Minibinder variants against ribosomal protein S8

The target is ribosomal protein S8 from Agaricomycetidae, a component of the small ribosomal subunit.

Target sequence, possibly a single domain: MPLPYDLCARVQNAFRARHRWIAVDHTTQNLGILSILLRAGFVSNITRGTIAAPSPQDFNRVGDAQRRIWADLKYRDDRPVLNGMELISKPSRRVFMDIGEIRRLCSGRRAQTIKPLGMGEIAVVHTKSKEHEWLEAREALQLNLDGEVICRAR

Starting minibinder, 71 residues: DELFKKILKAFVKWLKENGYISDDGYHDLSNQELFNLLEIFLKKYYPKEFKKALEYLIFNFSELLRLIRSQ

Computed backbone of the complex, before any changes:
Amino acid sequence: MPLPYDLCARVQNAFRARHRWIAVDHTTQNLGILSILLRAGFVSNITRGTIAAPSPQDFNRVGDAQRRIWADLKYRDDRPVLNGMELISKPSRRVFMDIGEIRRLCSGRRAQTIKPLGMGEIAVVHTKSKEHEWLEAREALQLNLDGEVICRAR
Amino acid sequence: DELFKKILKAFVKWLKENGYISDDGYHDLSNQELFNLLEIFLKKYYPKEFKKALEYLIFNFSELLRLIRSQ
């Protein structure tokens, strides 16, 4: 699957290159993942736009193929706030976790051969909840929601 | 759009009235805490607009921070 794989690579590469921002396809999944990065403080802002620029006005004037989500990358003391971003659930092997497994992942324990989340590390969970479709793993645990564990960011 | 900007301003006022931020706009709330408080506020005062108001905040997060500091 190019989209979730593409996003993690795009974000990680952009941070390593010290880019000010990135633009990704305007999809439900990309928005979901980026909204979690915003909540966790890895990016400072998210804006709708086009291939050419962040512009909510121009976003409304173009077709879906030209629509983008723009995210401002965050740096602290000349270092990227995000140091790595990797898929957990891959097209070749999807990873779904129940509440107990998510609890282990968040509490320093291995779940389904996936290493536990480190200090400052988050994981993005895609749930079946319409109200809370996209959550950070600890948020998912608090709300007693489980689902597909998409990626991790540190 | 004008509705959601009004909702955002009301949220900042609510944050101050309930002591979550100071009158000067100072606070130690994380982004996640701000989002959690927004959900509480929206469920109580703007339940019909809940999903769209959350989406508006995601795309206007810097405006929220500006409003907190200016009010």
């Amino acid at each position: 699957m190019p989209l979730p794989y593409d996003l993690c690579a795009r974000v990680q590469n952009a941070f390593r290159a010290r880019h000010r921002w990135i633009a990704v396809d305007h999809t439900t999944q990309n928005l979901g993942i980026l909204s979690i990065l915003l909540r966790a403080g890895f990016v400072s802002n998210i804006t709708r736009g086009t291939i050419a620029a962040p512009s909510p006005q121009d976003f409304n004037r173009v077709g879906d193929a030209q629509r983008r989500i723009w995210a401002d990358l965050k740096y602290r003391d000349d270092r990227p706030v995000l140091n790595g971003m990797e898929l957990i659930s891959k097209p070749s092997r999807r990873v779904f976790m129940d509440i107990g497994e998510i609890r282990r992942l968040c509490s320093g324990r291995r779940a389904q051969t996936i290493k536990p989340l480190g200090m400052g590390e988050i994981a993005v969970v895609h749930t079946k909840s319409k109200e809370h479709e996209w959550l950070e793993a600890r948020e998912a645990l608090q709300l007693n929601l489980d689902g597909e564990v998409i990626c991790r960011a540190r | 759009d004008e509705l959601f900007k009004k909702i955002l301003k009301a949220f900042v006022k609510w944050l101050k009235e309930n002591g979550y931020i100071s009158d000067d706009g100072y606070h130690d709330l994380s982004n996640q805490e701000l989002f959690n408080l927004l959900e509480i506020f929206l469920k109580k005062y703007y339940p019909k607009e809940f999903k769209k108001a959350l989406e508006y905040l995601i795309f206007n997060f810097s405006e929220l921070l500006r409003l907190i500091r200016s009010q």

The site on the target spans helix residues Leu31, Ser35, Leu38, Arg39 and Glu139, a strand running from Ser44 to Arg48, and nearby loops, one carrying Glu131 and His132. The binder faces it with helices 2 and 3. All structures and binding outcomes here are computed predictions, with no experiment behind them. Each round mutates the current lead, initially the starting design.

Round 1 makes Phe35Ser in helix 2 and Phe50Asp in helix 3. Binder Phe35 rests against target Leu38 and Arg39, and Phe50 against target Glu131. The binder bearing both is predicted to underperform the current lead by a wide margin. No reliable pose emerges. Losing two aromatic rings probably removes needed packing, and the aspartate may repel Glu131.

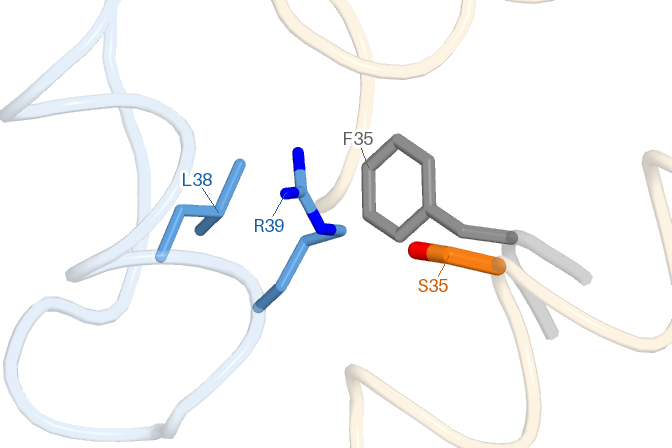
Phe35Ser beside target Leu38 and Arg39, with the old side chain gray, the new one orange and target residues blue. Here and below, any dashes link polar atoms that lie close in one sampled model; the description keeps to bonds found in a majority of the models.

Round 2 makes Glu39Lys and Lys43Arg in helix 2. Binder Glu39 forms a salt bridge with target Arg39 and a hydrogen bond to His132, while Lys43 pairs with target Glu131. The variant's predicted binding parallels that of the current lead, which stays. Neither new residue holds a steady contact. Binder Phe50 leaves Glu131, and Gln32 gains packing against Arg39. The two salt bridges appear dispensable here.

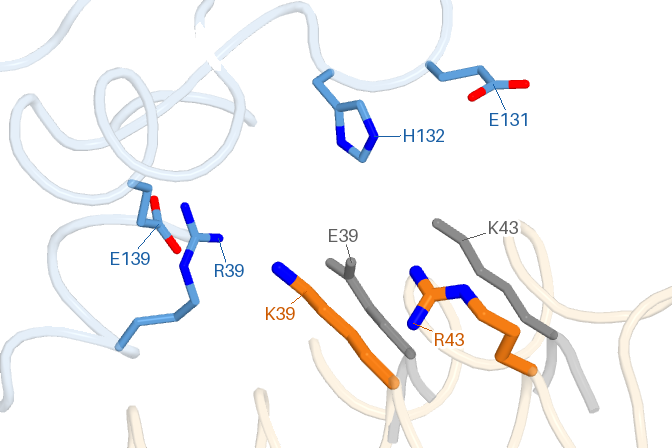
Glu39Lys and Lys43Arg with target Arg39, Glu131, His132 and Glu139.

Round 3 combines Asn31Leu and Glu55Val. Binder Asn31, in helix 2, hydrogen-bonds to the backbone of target Leu38 and touches Arg39. Glu55, in helix 3, forms a salt bridge with target Arg48. Computationally, this binder binds far less favorably than the current lead. Its placement is uncertain, plausibly because neither hydrocarbon side chain can replace the polar interaction it removes.

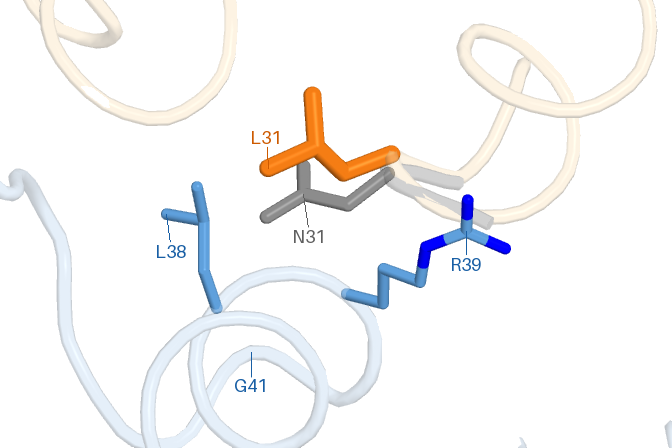
Asn31Leu laid onto the lead's pose, near target Leu38, Arg39 and Gly41.

Round 4 makes Ile58Met and Phe59Pro in helix 3. Binder Ile58 touches target Ser35, and Phe59 lies across target Leu31, Ile46, Thr47 and Arg48. The binder bearing these mutations falls far below the current lead in predicted binding. It has no dependable pose. Proline is the likelier cause, since it removes the aromatic ring and lacks the backbone NH that helices use, but the methionine is not tested alone.

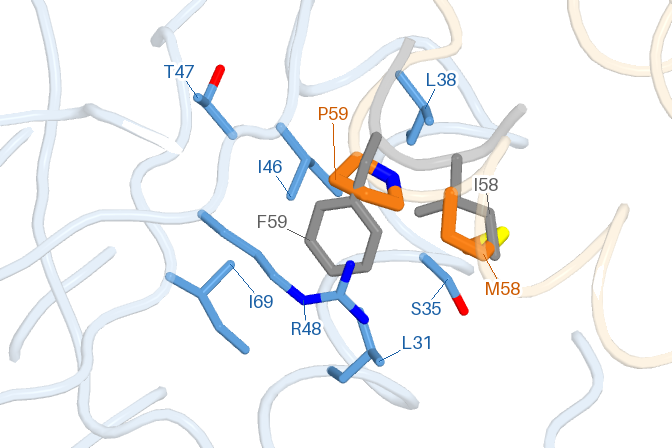
Ile58Met and Phe59Pro overlaid on the lead's pose, with target Leu31, Ser35, Ile46 and Arg48.

Round 5 pairs Asn36Leu with Glu55Gln. Binder Asn36, in helix 2, only grazes target Arg39 and Glu139, while Glu55 pairs with target Arg48. The variant's modelled binding is weaker than the current lead's. Its contacts cannot be assigned with confidence. Glutamine keeps roughly the shape of glutamate without the charge, so reduced attraction to Arg48 may contribute, as may placing leucine beside charged residues.

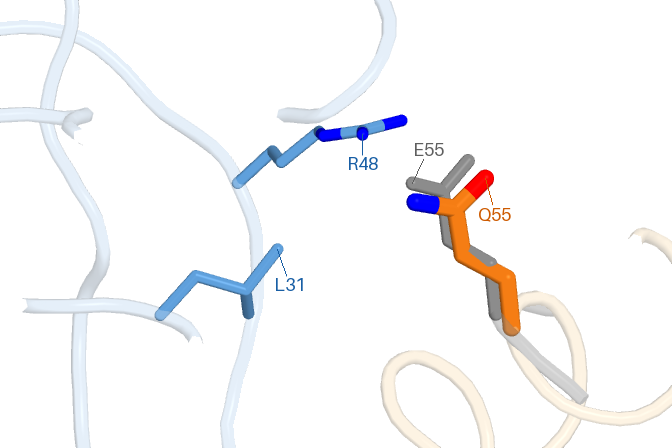
Glu55Gln with target Leu31 and Arg48.

Round 6 makes Asn31Trp and Phe59Ile. Binder Asn31 bonds to the backbone of target Leu38, and Phe59 covers the patch around target Leu31 and Ile46. Computationally, the binder carrying both compares unfavorably with the current lead. No bound arrangement is well supported. Tryptophan may be too bulky for the asparagine's place, and branched isoleucine may cover the patch less well than a flat ring.

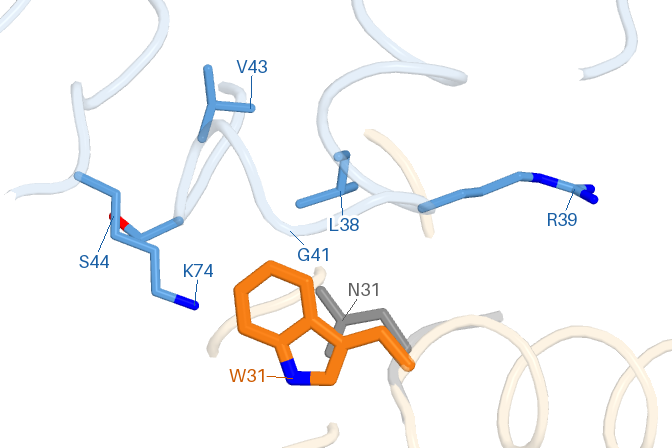
Asn31Trp laid onto the lead's pose, near target Leu38, Arg39, Gly41 and Lys74.

Round 7 makes Lys43His and Phe59Gln. Binder Lys43 forms the salt bridge to target Glu131, and Phe59 sits between target Leu31 and the strand. The binder bearing this pair is expected to underperform the current lead badly. Its pose is unresolved. Because the Lys43 bridge is lost without evident cost in round 2, suspicion falls mainly on putting a polar amide against a largely hydrophobic patch.

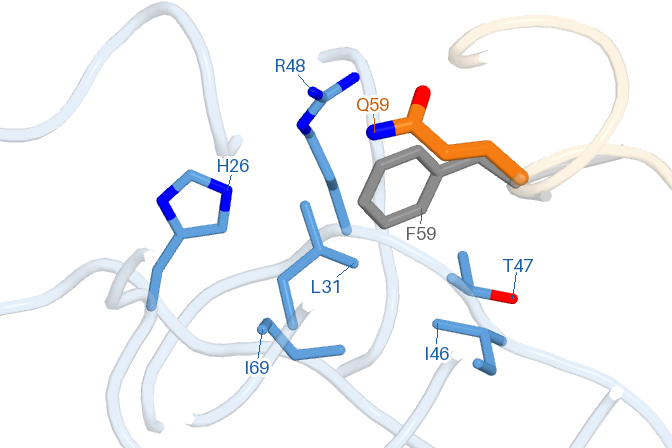
Phe59Gln overlaid on the lead's pose, with target His26, Leu31, Ile46 and Arg48.

Round 8 combines Gln32Asp and Ser62Ile. Binder Gln32 shares a backbone-to-backbone hydrogen bond with target Arg39 and leans on Glu139, while Ser62 hydrogen-bonds to target Asn45. The variant's predicted binding falls far short of the current lead's. There is no trustworthy pose to inspect. Aspartate may repel Glu139, and isoleucine has no hydroxyl to offer Asn45, so either could be responsible.

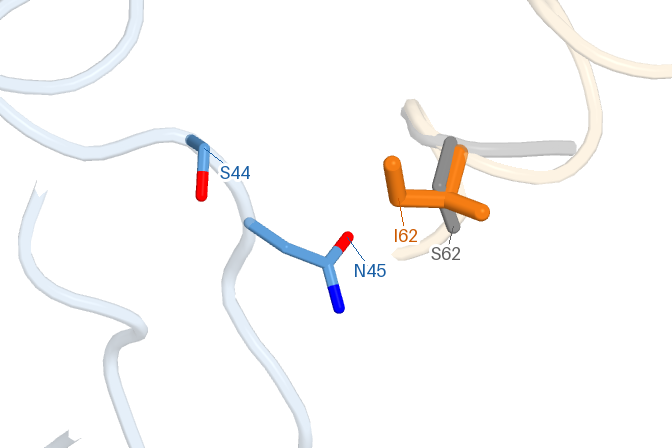
Ser62Ile laid onto the lead's pose, beside target Ser44 and Asn45.

Round 9 makes Leu42Val in helix 2, where binder Leu42 has no persistent contact with the target. Computationally, the binder carrying it binds more favorably than the current lead and takes its place. Val42 also stays off the target, and the salt bridge from binder Glu39 to target Arg39 drops out. The contacts do not explain the gain, which might come from packing within the binder.

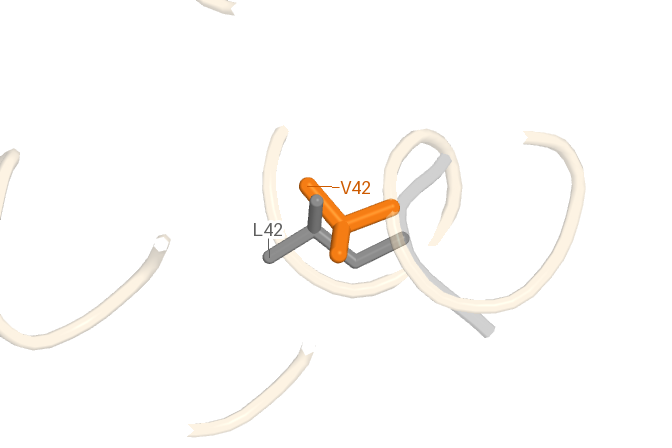
Leu42Val, with no target residue close enough to draw.

Round 10 adds Leu38Phe and Ile40Lys in helix 2 of the binder. Neither original residue steadily touches the target. The binder bearing both is predicted to outperform the current lead, so they are carried forward with Val42. Neither new side chain engages the target either. An indirect effect on the binder's fold or surface is possible, and the two contributions cannot be separated.

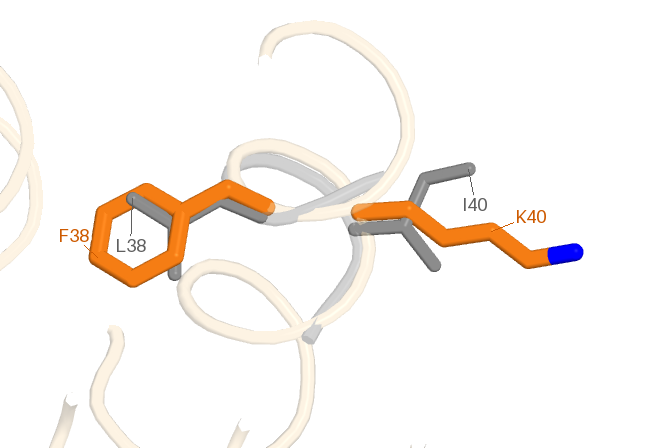
Leu38Phe and Ile40Lys, with no target residue near enough to show.

Round 11 makes Glu55Trp and Ser62His in helix 3. Binder Glu55 pairs with target Arg48, and Ser62 hydrogen-bonds with target Asn45. The variant's computed binding is far poorer than the current lead's. It cannot be placed reliably. Two polar links to the target strand are exchanged for bulky rings, which probably costs the salt bridge and may crowd Asn45.

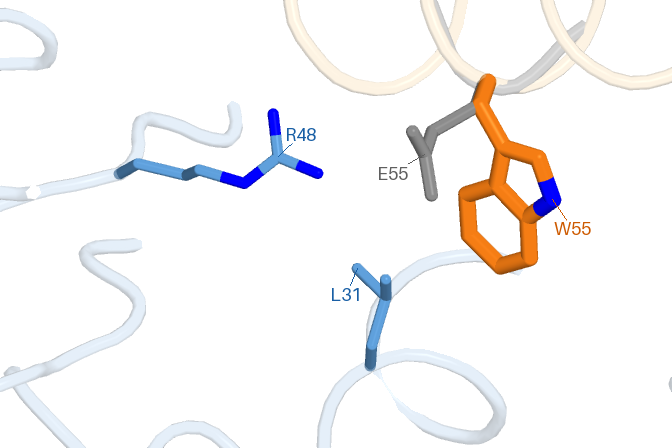
Glu55Trp overlaid on the lead's pose, with target Leu31 and Arg48.

Round 12 pairs Phe35Tyr with Glu55Gln. Binder Phe35 contacts target Leu38 and Arg39, and Glu55 complements the charge of target Arg48. Computationally, this binder binds much less favorably than the current lead. Tyr35 keeps Arg39 but loses target Leu38, which binder Ile58 now touches, and Gln55 holds Arg48 by a hydrogen bond in place of the salt bridge. The added hydroxyl may suit the leucine poorly, and the missing charge may compound that.

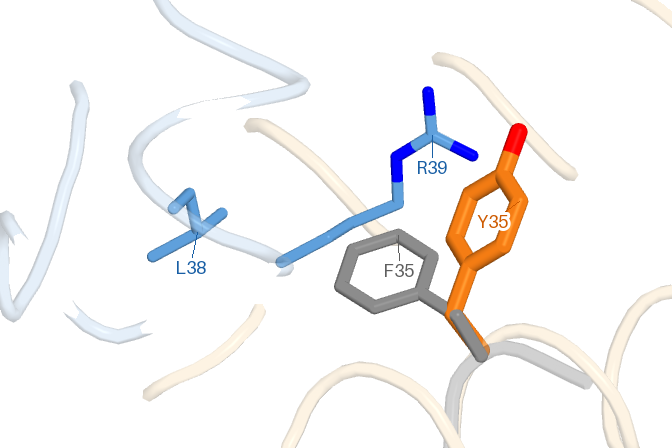
Phe35Tyr beside target Leu38 and Arg39.

Round 13 makes Lys43Met and Phe59His. Binder Lys43 pairs with target Glu131, and Phe59 spans target Leu31 and Ile46 through Arg48. The binder bearing them is predicted to trail the current lead by a long way. No convincing pose results. Histidine is smaller and more polar than phenylalanine, which suggests that a ring alone is not enough here, though the methionine may share the blame.

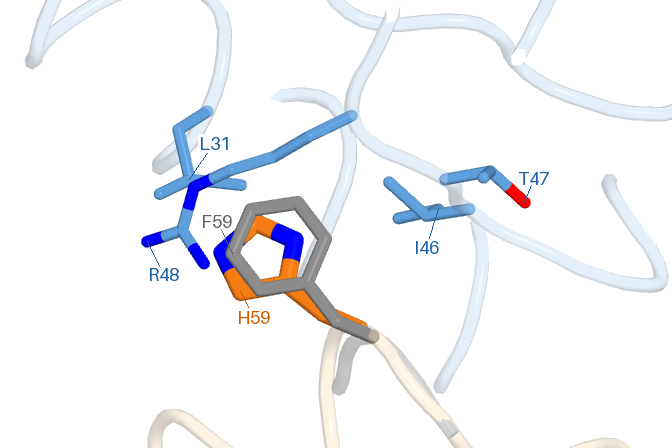
Phe59His laid onto the lead's pose, with target Leu31, Ile46, Thr47 and Arg48.

Round 14 makes Asn31His alone. Binder Asn31 bonds to the backbone of target Leu38 and rests on Arg39. The variant's predicted binding is weaker than the current lead's. His31 keeps both contacts, touches target Gly41 and hydrogen-bonds to Lys74. Farther away, binder Glu39 loses target His132, and Phe50 loses target Glu131. The larger side chain may shift the binder enough to outweigh its local gains.

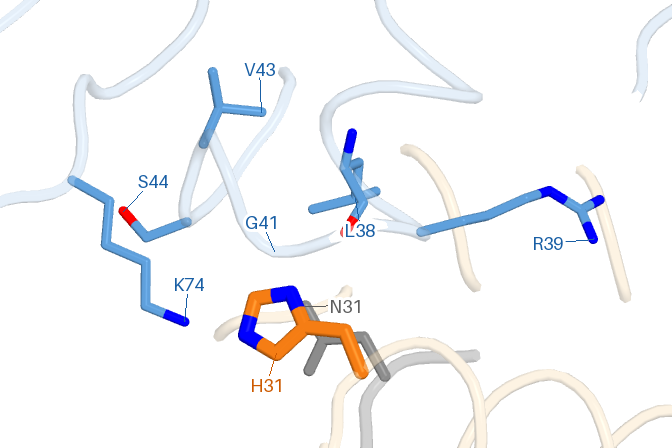
Asn31His among target Leu38, Arg39, Gly41 and Lys74.

Round 15 combines Asn36Val and Phe59Gln. Binder Asn36 just brushes target Glu139, while Phe59 covers target Leu31, Ile46, Thr47 and Arg48. Computationally, the binder carrying both fares far worse than the current lead. Val36 makes no lasting contact. Gln59 keeps Leu31 and Arg48 and hydrogen-bonds to target His26, but gives up Ile46 and Thr47. Binder Asp1 replaces Glu55 as the partner of Arg48, and Ile58 reaches target Leu31. These contacts apparently cannot make up for a ring lying on the strand.

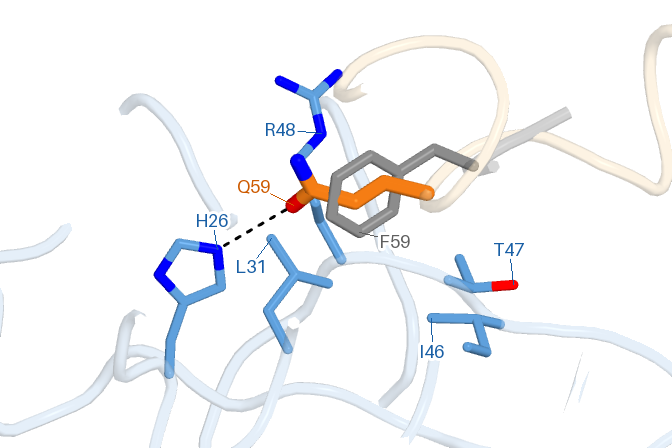
Phe59Gln with target His26, Leu31, Ile46, Thr47 and Arg48.

Round 16 makes Asn31Asp and Phe50Arg. Binder Asn31 engages the backbone of target Leu38 and touches Arg39, and Phe50 lies against target Glu131. The binder bearing these is predicted to underperform the current lead greatly. Asp31 forms a salt bridge with target Lys74 and Arg50 forms one with Glu131, but position 31 loses both former contacts and binder Glu39 loses target His132. Aspartate's side chain cannot donate a hydrogen bond to a backbone carbonyl, and the new ion pairs seem a poor exchange.

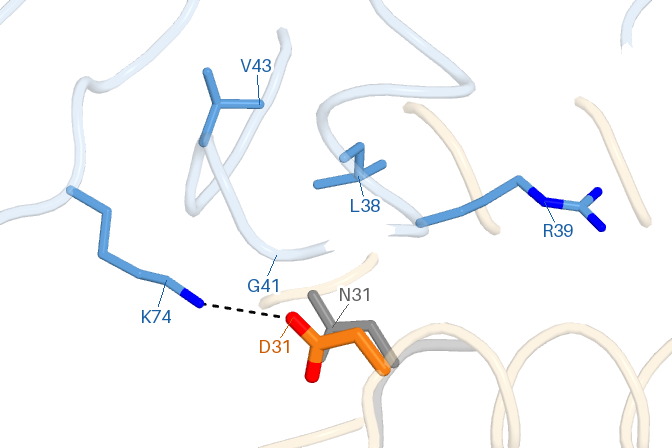
Asn31Asp near target Leu38, Arg39, Gly41 and Lys74.

Round 17 makes Gln32Asn and Phe59Tyr. Binder Gln32 touches target Arg39, shares a backbone bond with it and hydrogen-bonds to Glu139. Phe59 covers target Leu31 and Ile46 through Arg48. The variant's predicted binding surpasses the current lead's, and both mutations are kept. Asn32 retains those contacts and adds a hydrogen bond to Arg39, binder Asn36 gains one too, and Tyr59 preserves the ring's packing. The fuller network around Arg39 is a plausible reason, although neither mutation is tested alone.

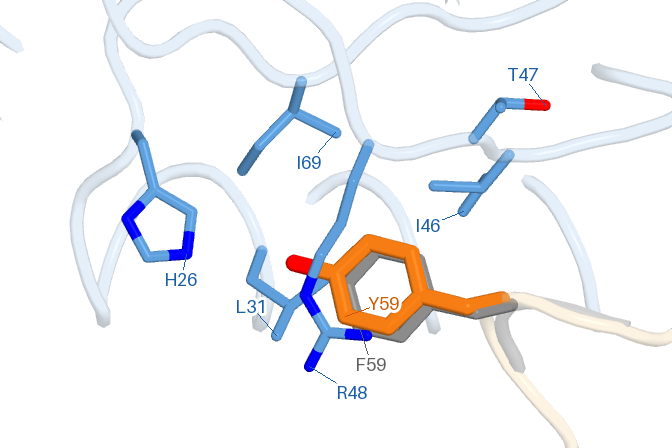
Phe59Tyr with target His26, Leu31, Ile46, Thr47 and Arg48.

Round 18 pairs Asn32Glu with Ile58Leu. Binder Asn32 hydrogen-bonds to target Arg39 and Glu139, and Ile58 sits against target Ser35 and Ile46. Computationally, this binder binds far less favorably than the current lead. Glu32 keeps only the backbone bond to Arg39 and brings its negative charge against Glu139. Leu58 trades Ile46 for target Leu31, binder Phe61 gains a backbone hydrogen bond to target Asn45, and Phe50 leaves target Glu131. Repulsion is a likely factor and would also fit the aspartate in round 8, though both come with a second mutation.

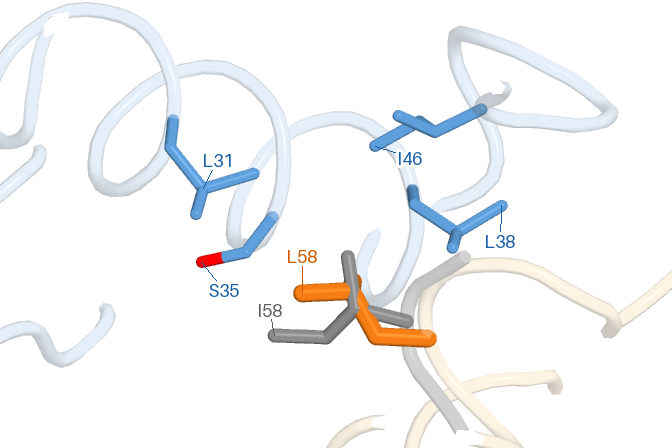
Ile58Leu among target Leu31, Ser35, Leu38 and Ile46.

The best design overall comes from round 17 and carries Gln32Asn, Leu38Phe, Ile40Lys, Leu42Val and Phe59Tyr. It is predicted to bind far better than the start, with a confidently modelled interface.

Final sequence: DELFKKILKAFVKWLKENGYISDDGYHDLSNNELFNLFEKFVKKYYPKEFKKALEYLIYNFSELLRLIRSQ

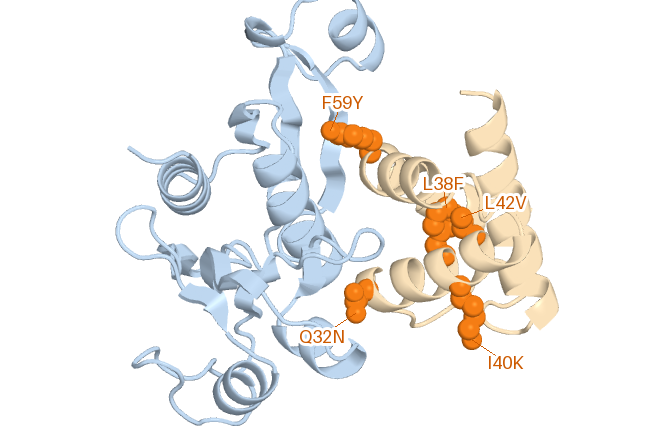
The final complex, with the target pale blue, the binder pale orange and side chains that differ from the start as orange spheres.

The predictions favor a binder that surrounds target Leu38 and Arg39 with small neutral amides and hydrophobic rings. Binder Asn31 bonds to the backbone of Leu38, Asn32 and Asn36 bond to Arg39, and Phe35 and Phe61 cover Leu38. Along the target strand, they favor phenylalanine or tyrosine at binder position 59, with Ile58 beside it, Glu55 opposite target Arg48 and a small Ser62 at target Asn45. Away from the interface, they favor binder Val42 and the pair Phe38 and Lys40. The salt bridges from binder Glu39 and Lys43 appear to matter less.

Most of these preferences are inferred from paired mutations. With that caveat, the predictions argue against acids at binder position 32, larger, hydrophobic or acidic replacements at 31, serine or tyrosine at 35, charged residues at 50, loss of the charge at 55, bulk at 62, and smaller side chains at 59.